# Designing a minibinder for a Mycoplasmatota phosphoesterase

The target is a phosphoesterase from Mycoplasmatota.

Target sequence: MTTFIILSDNHGDLQVISDILSSEKYDIAIHLGDYLCESSFMKKHFDFYVAGNNDFDFNAKESYELEIEGLRISLQHGHLIGSYEQLEDVNFMFNYANKYKIDILMFGHTHTPLLFTNKSVTLINPGSTSLPRFGSKSGYVLLTLNEKMIVNLERKTLVRR

Starting binder: MSEKVREIFEYLAEKNGYSEEEVELLMEIYERLIEKAKEEGLLERVKDEENFFYMVMGQILIDFEEFKDSGLSDEEAKEIILEYVFEFLKERV

A model of the two together, with the target as the first chain:
């Protein structure tokens, strides 16, 4: 059984990352891009992180393909998948995931949360920890997997500052 | 620190397609924000200067993207971004 904590788009706010990670229990920490800091901070706090369009970390990967608990997981910021409009189109994103045989597609970039599941694919966008858009609230995602199953998927919101 | 920030804005400009004029606008906003933060005593409260300048850059970039197609003049956009980012920083320091 594996619990993930999933953050994105803090845009240089490092304190919010430290606060979130210290407040939760998890096995794997993931950041989906636009962190806007040096790799040393990201390597210290995250097991996997990908570069977003505003990152200046030359050595960061732009994607990961993982297999955990028998599920194929893709980590991408999203800016290389499609436009903002396409990333908010659940059917477009399901088709993308199906094309690449992805069970769980994790992405960011839009600063708006998106949690949708069909029979074969789960889409996870945690939104922004710091700069939410379109009336959403700052937040992050907790995901628990066990033996090829999603046993918990939960978005948590931050208290307003 | 301004030299490093300029290099980062220039890198991001090439990556994201910003013009040289847009880089100069971003730099002007950054420099004015740092000056304002000094004048208002915010810098004295900063525990980690590197984290602070990353927050300044990050917030400038996101607000710049939001106002890029707004129809505002560069001067209008600059003053609005300055005000928004400074209020954001006051809450984070």
């Amino acid at each position: 059984m594996t619990t993930f904590i999933i953050l994105s788009d803090n845009h240089g706010d490092l304190q919010v990352i430290s606060d979130i990670l210290s407040s939760e229990k998890y096995d794997i920490a993931i950041h989906l891009g636009d962190y806007l800091c040096e790799s040393s901070f990201m390597k210290k706090h995250f097991d996997f992180y990908v570069a977003g369009n505003n990152d200046f970390d030359f050595n960061a990967k732009e994607s990961y393909e993982l297999e955990i608990e028998g599920l194929r997981i893709s980590l991408q910021h999203g800016h290389l998948i499609g436009s903002y409009e396409q990333l908010e189109d659940v059917n477009f994103m399901f088709n993308y995931a199906n094309k690449y045989k992805i069970d769980i597609l994790m992405f960011g970039h839009t600063h708006t949360p998106l949690l949708f599941t069909n029979k074969s694919v789960t889409l996870i966008n945690p939104g922004s920890t710091s700069l939410p858009r379109f009336g959403s609230k700052s937040g992050y995602v907790l995901l628990t997997l066990n033996e090829k199953m999603i046993v918990n998927l939960e978005r948590k919101t931050l208290v307003r500052r | 620190m301004s030299e490093k920030v300029r290099e980062i804005f220039e890198y991001l400009a090439e990556k994201n397609g910003y013009s040289e004029e847009e880089v100069e606008l971003l730099m002007e906003i950054y420099e004015r924000l740092i000056e304002k933060a000094k004048e208002e005593g915010l810098l004295e409260r900063v525990k980690d200067e590197e984290n602070f300048f990353y927050m300044v850059m990050g917030q400038i970039l996101i607000d710049f993207e939001e106002f890029k197609d707004s129809g505002l003049s560069d001067e209008e956009a600059k003053e609005i971004i300055l005000e928004y980012v400074f209020e954001f920083l006051k809450e984070r320091v």

Every structure and binding outcome here comes from computation, with nothing measured in the lab.

## The target's Asn53–Asn54 loop

Q: Binder Leu12 rests against target Asn54, while binder Glu50 sits near another negative charge, target Glu38. What does Leu12Val/Glu50Tyr do?

A: Predicted binding is sharply reduced, and the starting design remains the baseline. The variant has no reliably modelled position on the target. Valine may be too short or tyrosine too bulky, but the two effects cannot be separated.

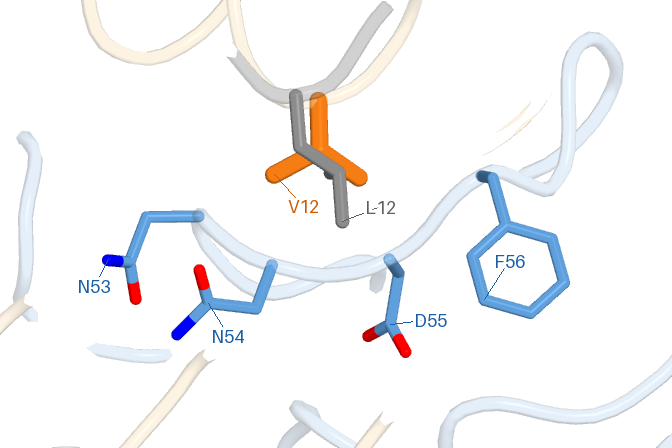
Leu12Val, with the old side chain in gray, the new one in orange, and target Asn53, Asn54, Asp55 and Phe56 in blue. The close-ups each come from a single predicted structure, whose polar contacts are dashed; the text counts only contacts that most of the models share.

Q: Binder Asn16 hydrogen-bonds to the backbone of target Asn53, and binder Gln59 lies against target Leu131. How does Asn16Phe/Gln59Leu fare?

A: It heavily underperforms the baseline in silico, and no convincing complex emerges. Phenylalanine's side chain cannot replace asparagine's hydrogen bond, which is a plausible cause, though Leu59 may contribute.

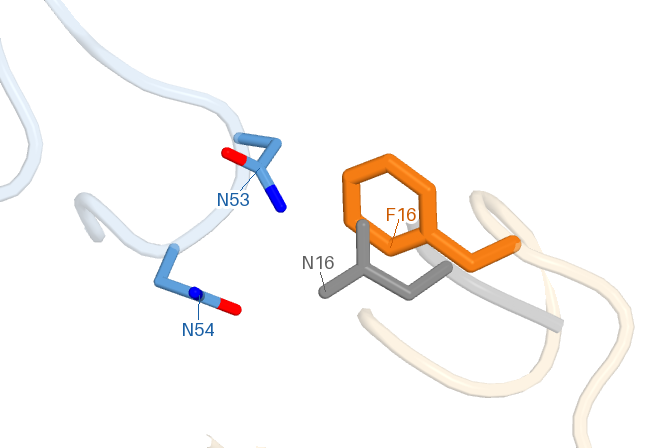
Asn16Phe beside target Asn53 and Asn54.

## Around target His11, Asp13 and Arg133

Q: On the binder's third helix, Ile62 touches target His11, His111 and Leu131, and Glu66 forms a salt bridge with target Arg133. What happens when Ile62Val/Glu66Asp shortens both?

A: Predicted binding is improved, and this variant becomes the baseline. Both residues keep their partners, and binder Glu65 gains a hydrogen bond to target Asn53. Trimming a carbon from each side chain preserves its chemistry and may let the helix settle better against the target's loops.

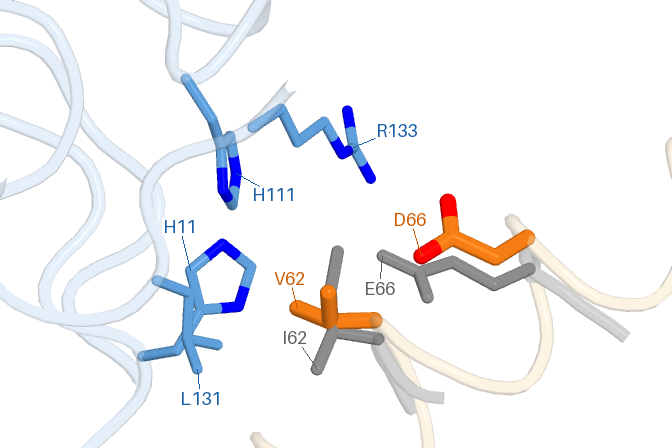
Ile62Val/Glu66Asp with target His11, His111, Leu131 and Arg133.

Q: Met55, on the same binder helix, leans on target Asp13. What is the effect of Met55Phe?

A: The edit is predicted to diminish binding and is dropped. Phe55 touches target Gly12 as well as Asp13, binder Tyr54 meets target Glu38, and binder Gln59 hydrogen-bonds to the backbone of target His11. These added contacts do not explain the loss. Perhaps a rigid ring fits this loop less comfortably than flexible methionine.

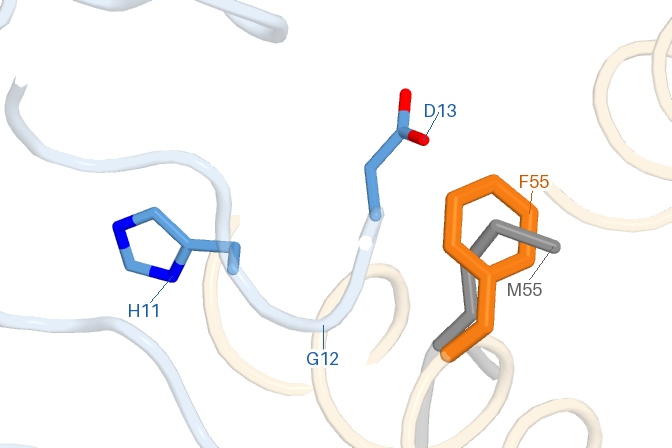
Met55Phe beside target His11, Gly12 and Asp13.

Q: Binder Asn51 contacts target Leu14, and Arg92, on the binder's fourth helix, makes a salt bridge with target Asp13. What about Asn51Asp/Arg92Lys?

A: This variant underperforms in silico by a wide margin, so the baseline stands. Its placement on the target is too uncertain to read contacts from, and neither edit can be blamed individually.

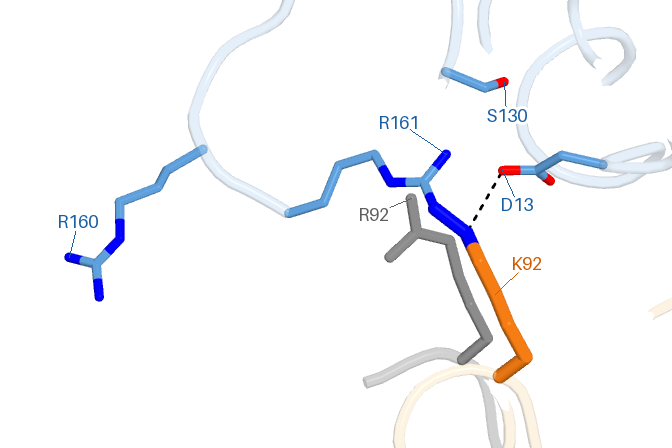
Arg92Lys with target Asp13, Ser130, Arg160 and Arg161.

Q: Binder Asn16 bonds to the backbone of target Asn53, and binder Asp66 pairs with target Arg133. How does Asn16Asp/Asp66Glu compare?

A: Predicted binding is greatly reduced, and neither edit is kept. Glu66 holds the salt bridge, but Asp16 only grazes target Asn53 and Asn54. Binder Glu65 loses its hydrogen bond to Asn53, while binder Lys15 gains one to that residue's backbone. Aspartate lacks asparagine's hydrogen-bond donor, which may matter here, although the longer side chain at 66 could also play a part.

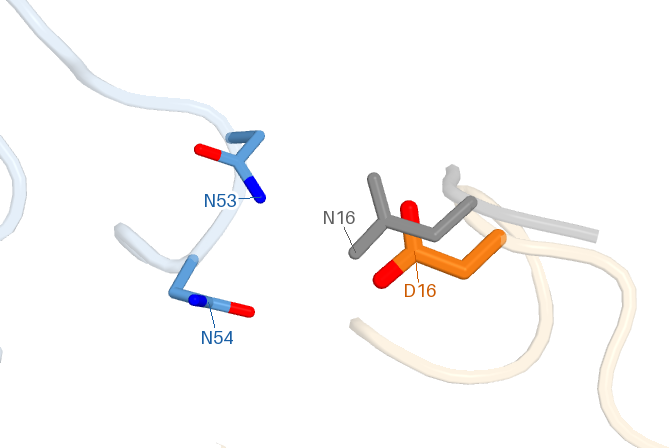
Asn16Asp next to target Asn53 and Asn54.

## Target Leu131 and its neighbours

Q: Tyr30, on the binder's second helix, makes no consistent contact with the target, whereas binder Gln59 touches target Leu131. What comes of Tyr30Leu/Gln59Asn?

A: The pair outperforms the baseline in silico and is carried forward. Leu30 also lacks a lasting contact, and Asn59 stays on Leu131. Binder Asn16 trades its backbone bond for hydrogen bonds to the side chains of target Asn53 and Asn54. Binder Lys15 gains a bond to the Asn53 backbone, and binder Glu65 loses its bond to Asn53. Either edit might subtly reseat the binder.

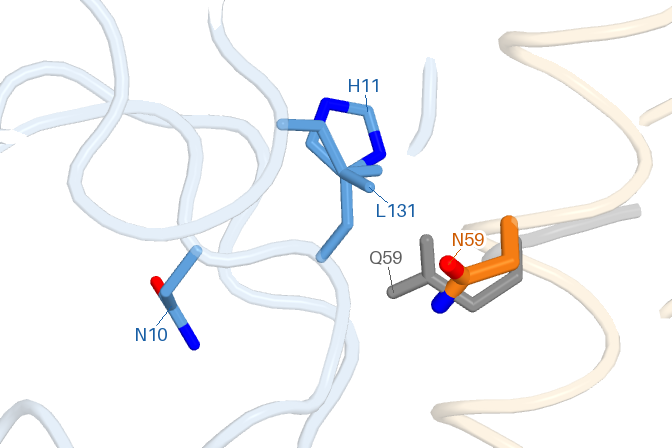
Gln59Asn with target Asn10, His11 and Leu131.

Q: Binder Arg92 pairs with target Asp13. What does Arg92Lys do alone?

A: Predicted binding is essentially unchanged, and the baseline keeps arginine. Lys92 lies against Asp13 and preserves the salt bridge, suggesting that either positive side chain can serve in this background.

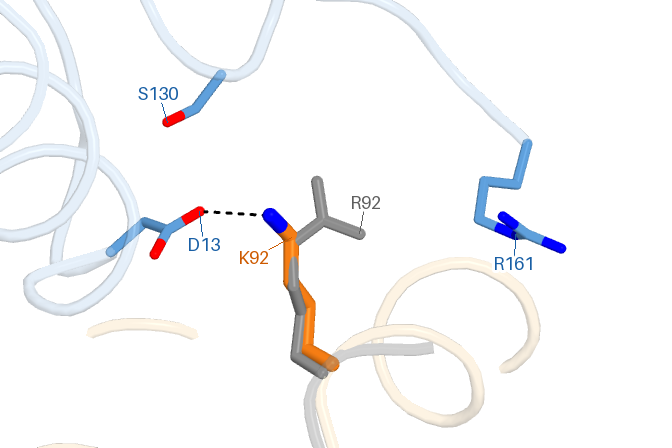
Arg92Lys beside target Asp13, Ser130 and Arg161.

Q: Phe88, on the binder's fourth helix, rests on target Leu131. How does Phe88Arg fare?

A: It is predicted to boost binding and joins the baseline. Arg88 still touches Leu131 and gains no new partner, so the contacts leave the improvement unexplained. Arginine's carbon stem may supply the packing while its charged tip suits the polar surroundings.

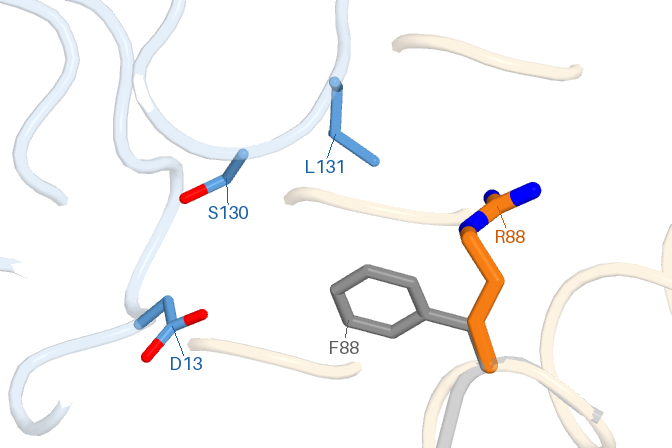
Phe88Arg with target Asp13, Ser130 and Leu131.

## Target Glu38, Phe56 and the Gly12–Leu14 stretch

Q: Binder Glu50 sits near the like-charged target Glu38, and binder Met55 now covers target Gly12 and Asp13. What follows from Glu50Gln/Met55Phe?

A: Predicted binding is strongly reduced, and the baseline stays. Gln50 touches and hydrogen-bonds to Glu38, Phe55 keeps methionine's partners, and new contacts form with target Gly12, Leu36 and Gly52. However, binder Lys4 loses its salt bridge to Glu38, and binder Tyr54 lets go of both Glu38 and target Phe56. Those losses may outweigh the relief of repulsion, though the share due to Gln50 is unknown.

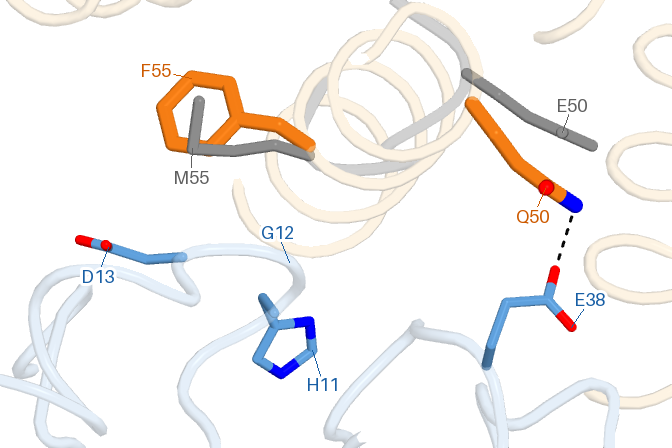
Glu50Gln/Met55Phe with target His11, Gly12, Asp13 and Glu38.

Q: Ile8, on the binder's first helix, presses against target Phe56, and binder Asn51 against target Leu14. What does Ile8Val/Asn51Asp do?

A: This variant outperforms the baseline in silico and replaces it. Both residues keep their partners, while binder Tyr54 loses its hydrogen bond to target Glu38, so the contacts offer no clear reason for the gain. Asn51Asp also appears in the much weaker variant with Arg92Lys, a reminder that a pair's result need not describe each edit.

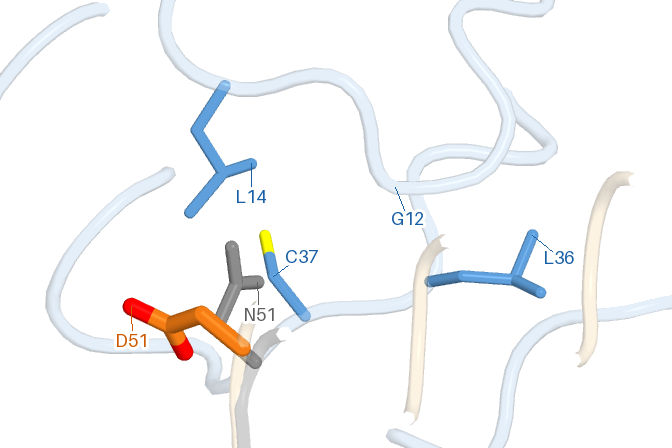
Asn51Asp among target Gly12, Leu14, Leu36 and Cys37.

Q: Ile34, on the binder's second helix, has no regular target partner, while binder Met55 lies over target Gly12 and Asp13. What about Ile34Leu/Met55Phe?

A: The pair is predicted to diminish binding severely and is discarded. Leu34 finds no partner, and Phe55 touches the same loop. Binder Lys15 gains a backbone bond to target Gly52, but binder Asp51 leaves target Leu14, and binder Glu65 loses the links it has in the baseline to target Tyr84 and Arg133. Losses so far apart suggest a shift of the third helix.

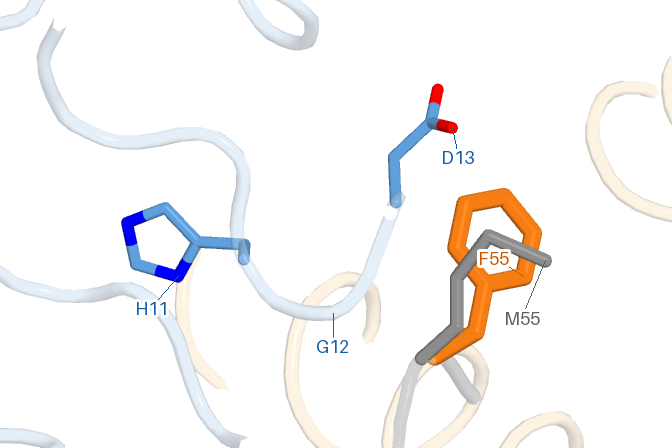
Met55Phe near target His11, Gly12 and Asp13.

Q: With binder Met55 on target Gly12 and Asp13, how does Met55Phe alone affect this baseline?

A: Predicted binding is much reduced, so methionine stays. The ring keeps both contacts, while binder Arg92 settles against Asp13 and loses its hydrogen bond to the backbone of target Ser130. Here the cost belongs to Phe55, possibly because it cannot mould itself to the exposed backbone around glycine.

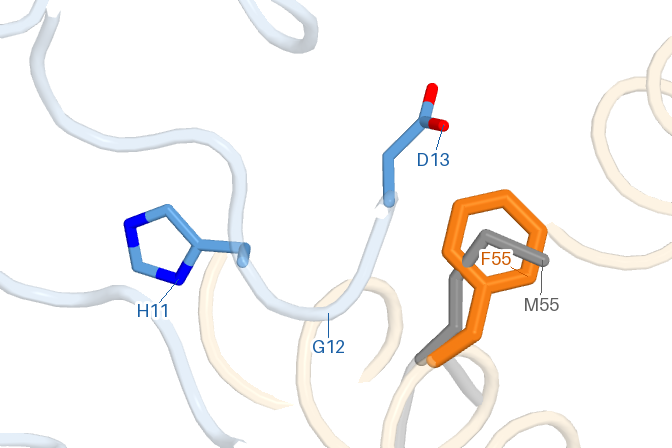
Met55Phe and target residues His11, Gly12 and Asp13.

Q: Glu21, on the binder's second helix, makes no persistent target contact. What happens when its charge is reversed and the binder methionine on target Gly12 and Asp13 is replaced, in Glu21Lys/Met55Phe?

A: The variant underperforms in silico and is not kept. Lys21 finds no stable partner, and Phe55 stays on the loop. Binder Lys15 gains a backbone bond to target Gly52, while binder Glu65 loses its bonds to target Tyr84 and Arg133. Given its results alone, Phe55 is the likelier cause.

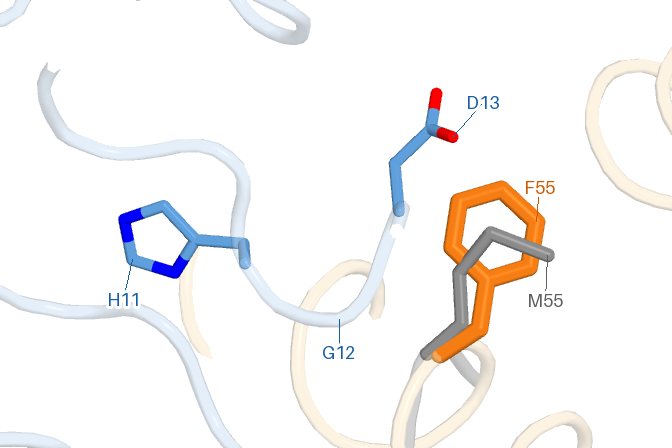
Met55Phe shown with target His11, Gly12 and Asp13.

Q: Binder Glu65 touches and hydrogen-bonds to target Tyr84 and forms a salt bridge with target Arg133, while binder Met55 contacts target Gly12 and Asp13. How does Met55Phe/Glu65Asp fare?

A: Predicted binding is steeply reduced, and the baseline holds. Phe55 keeps its loop contacts, and Asp65 retains both polar links but no longer nestles against Tyr84. Binder Tyr54 regains its bond to target Glu38, and binder Arg92 loses its bond to target Ser130. The ring probably contributes, and aspartate's shorter reach may add to the cost.

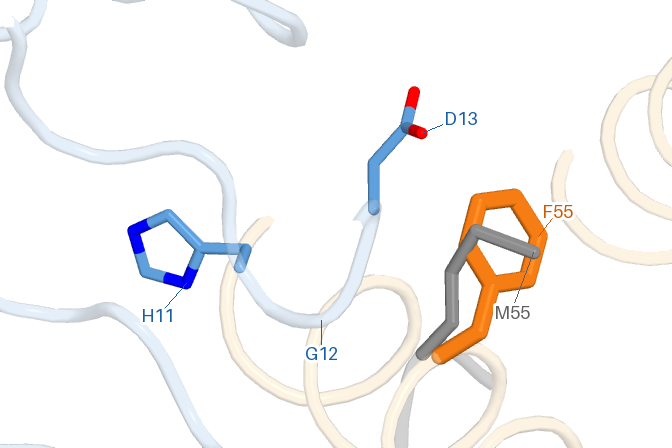
Met55Phe alongside target His11, Gly12 and Asp13.

## The whole interface

The best design carries Ile8Val/Tyr30Leu/Asn51Asp/Gln59Asn/Ile62Val/Glu66Asp/Phe88Arg. It far outperforms the starting binder in silico, and its interface is modelled with confidence.

Final binder: MSEKVREVFEYLAEKNGYSEEEVELLMEILERLIEKAKEEGLLERVKDEEDFFYMVMGNILVDFEDFKDSGLSDEEAKEIILEYVFERLKERV

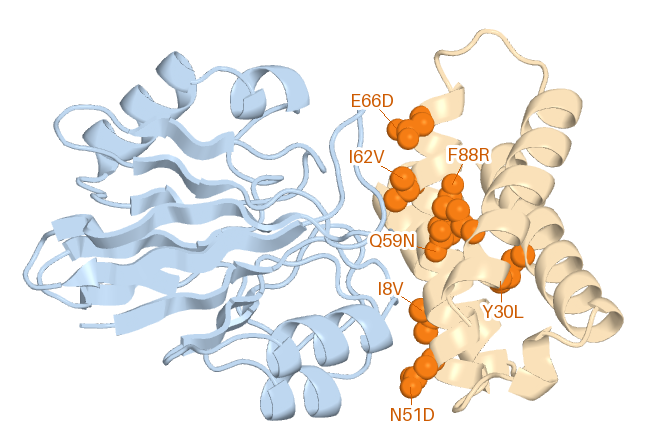
The final complex, with the target in pale blue, the binder in pale orange and side chains that differ from the start as orange spheres.

The predictions favor hydrophobic cover for target Phe56, supplied by binder Val8, Tyr11, Leu12 and Tyr54, next to hydrogen-bond donors at binder positions 15 and 16 for the target's Asn53–Asp55 loop. On the binder's third helix they favor compact side chains, each introduced as part of a pair: Asp51 on target Leu14, Asn59 and Val62 around target Leu131, and Asp66 opposite target Arg133. Binder Glu65 links that arginine with target Tyr84.

On the fourth helix, arginine is preferred over phenylalanine at 88, and a positive side chain at 92 suits target Asp13. Binder Lys4 and Glu91 add salt bridges to target Glu38 and Arg160, respectively.

The clearest thing to avoid is phenylalanine at binder position 55, where flexible methionine is consistently favored. Replacing binder Asn16, Leu12 or Glu50 also looks risky, though that evidence comes only from paired edits.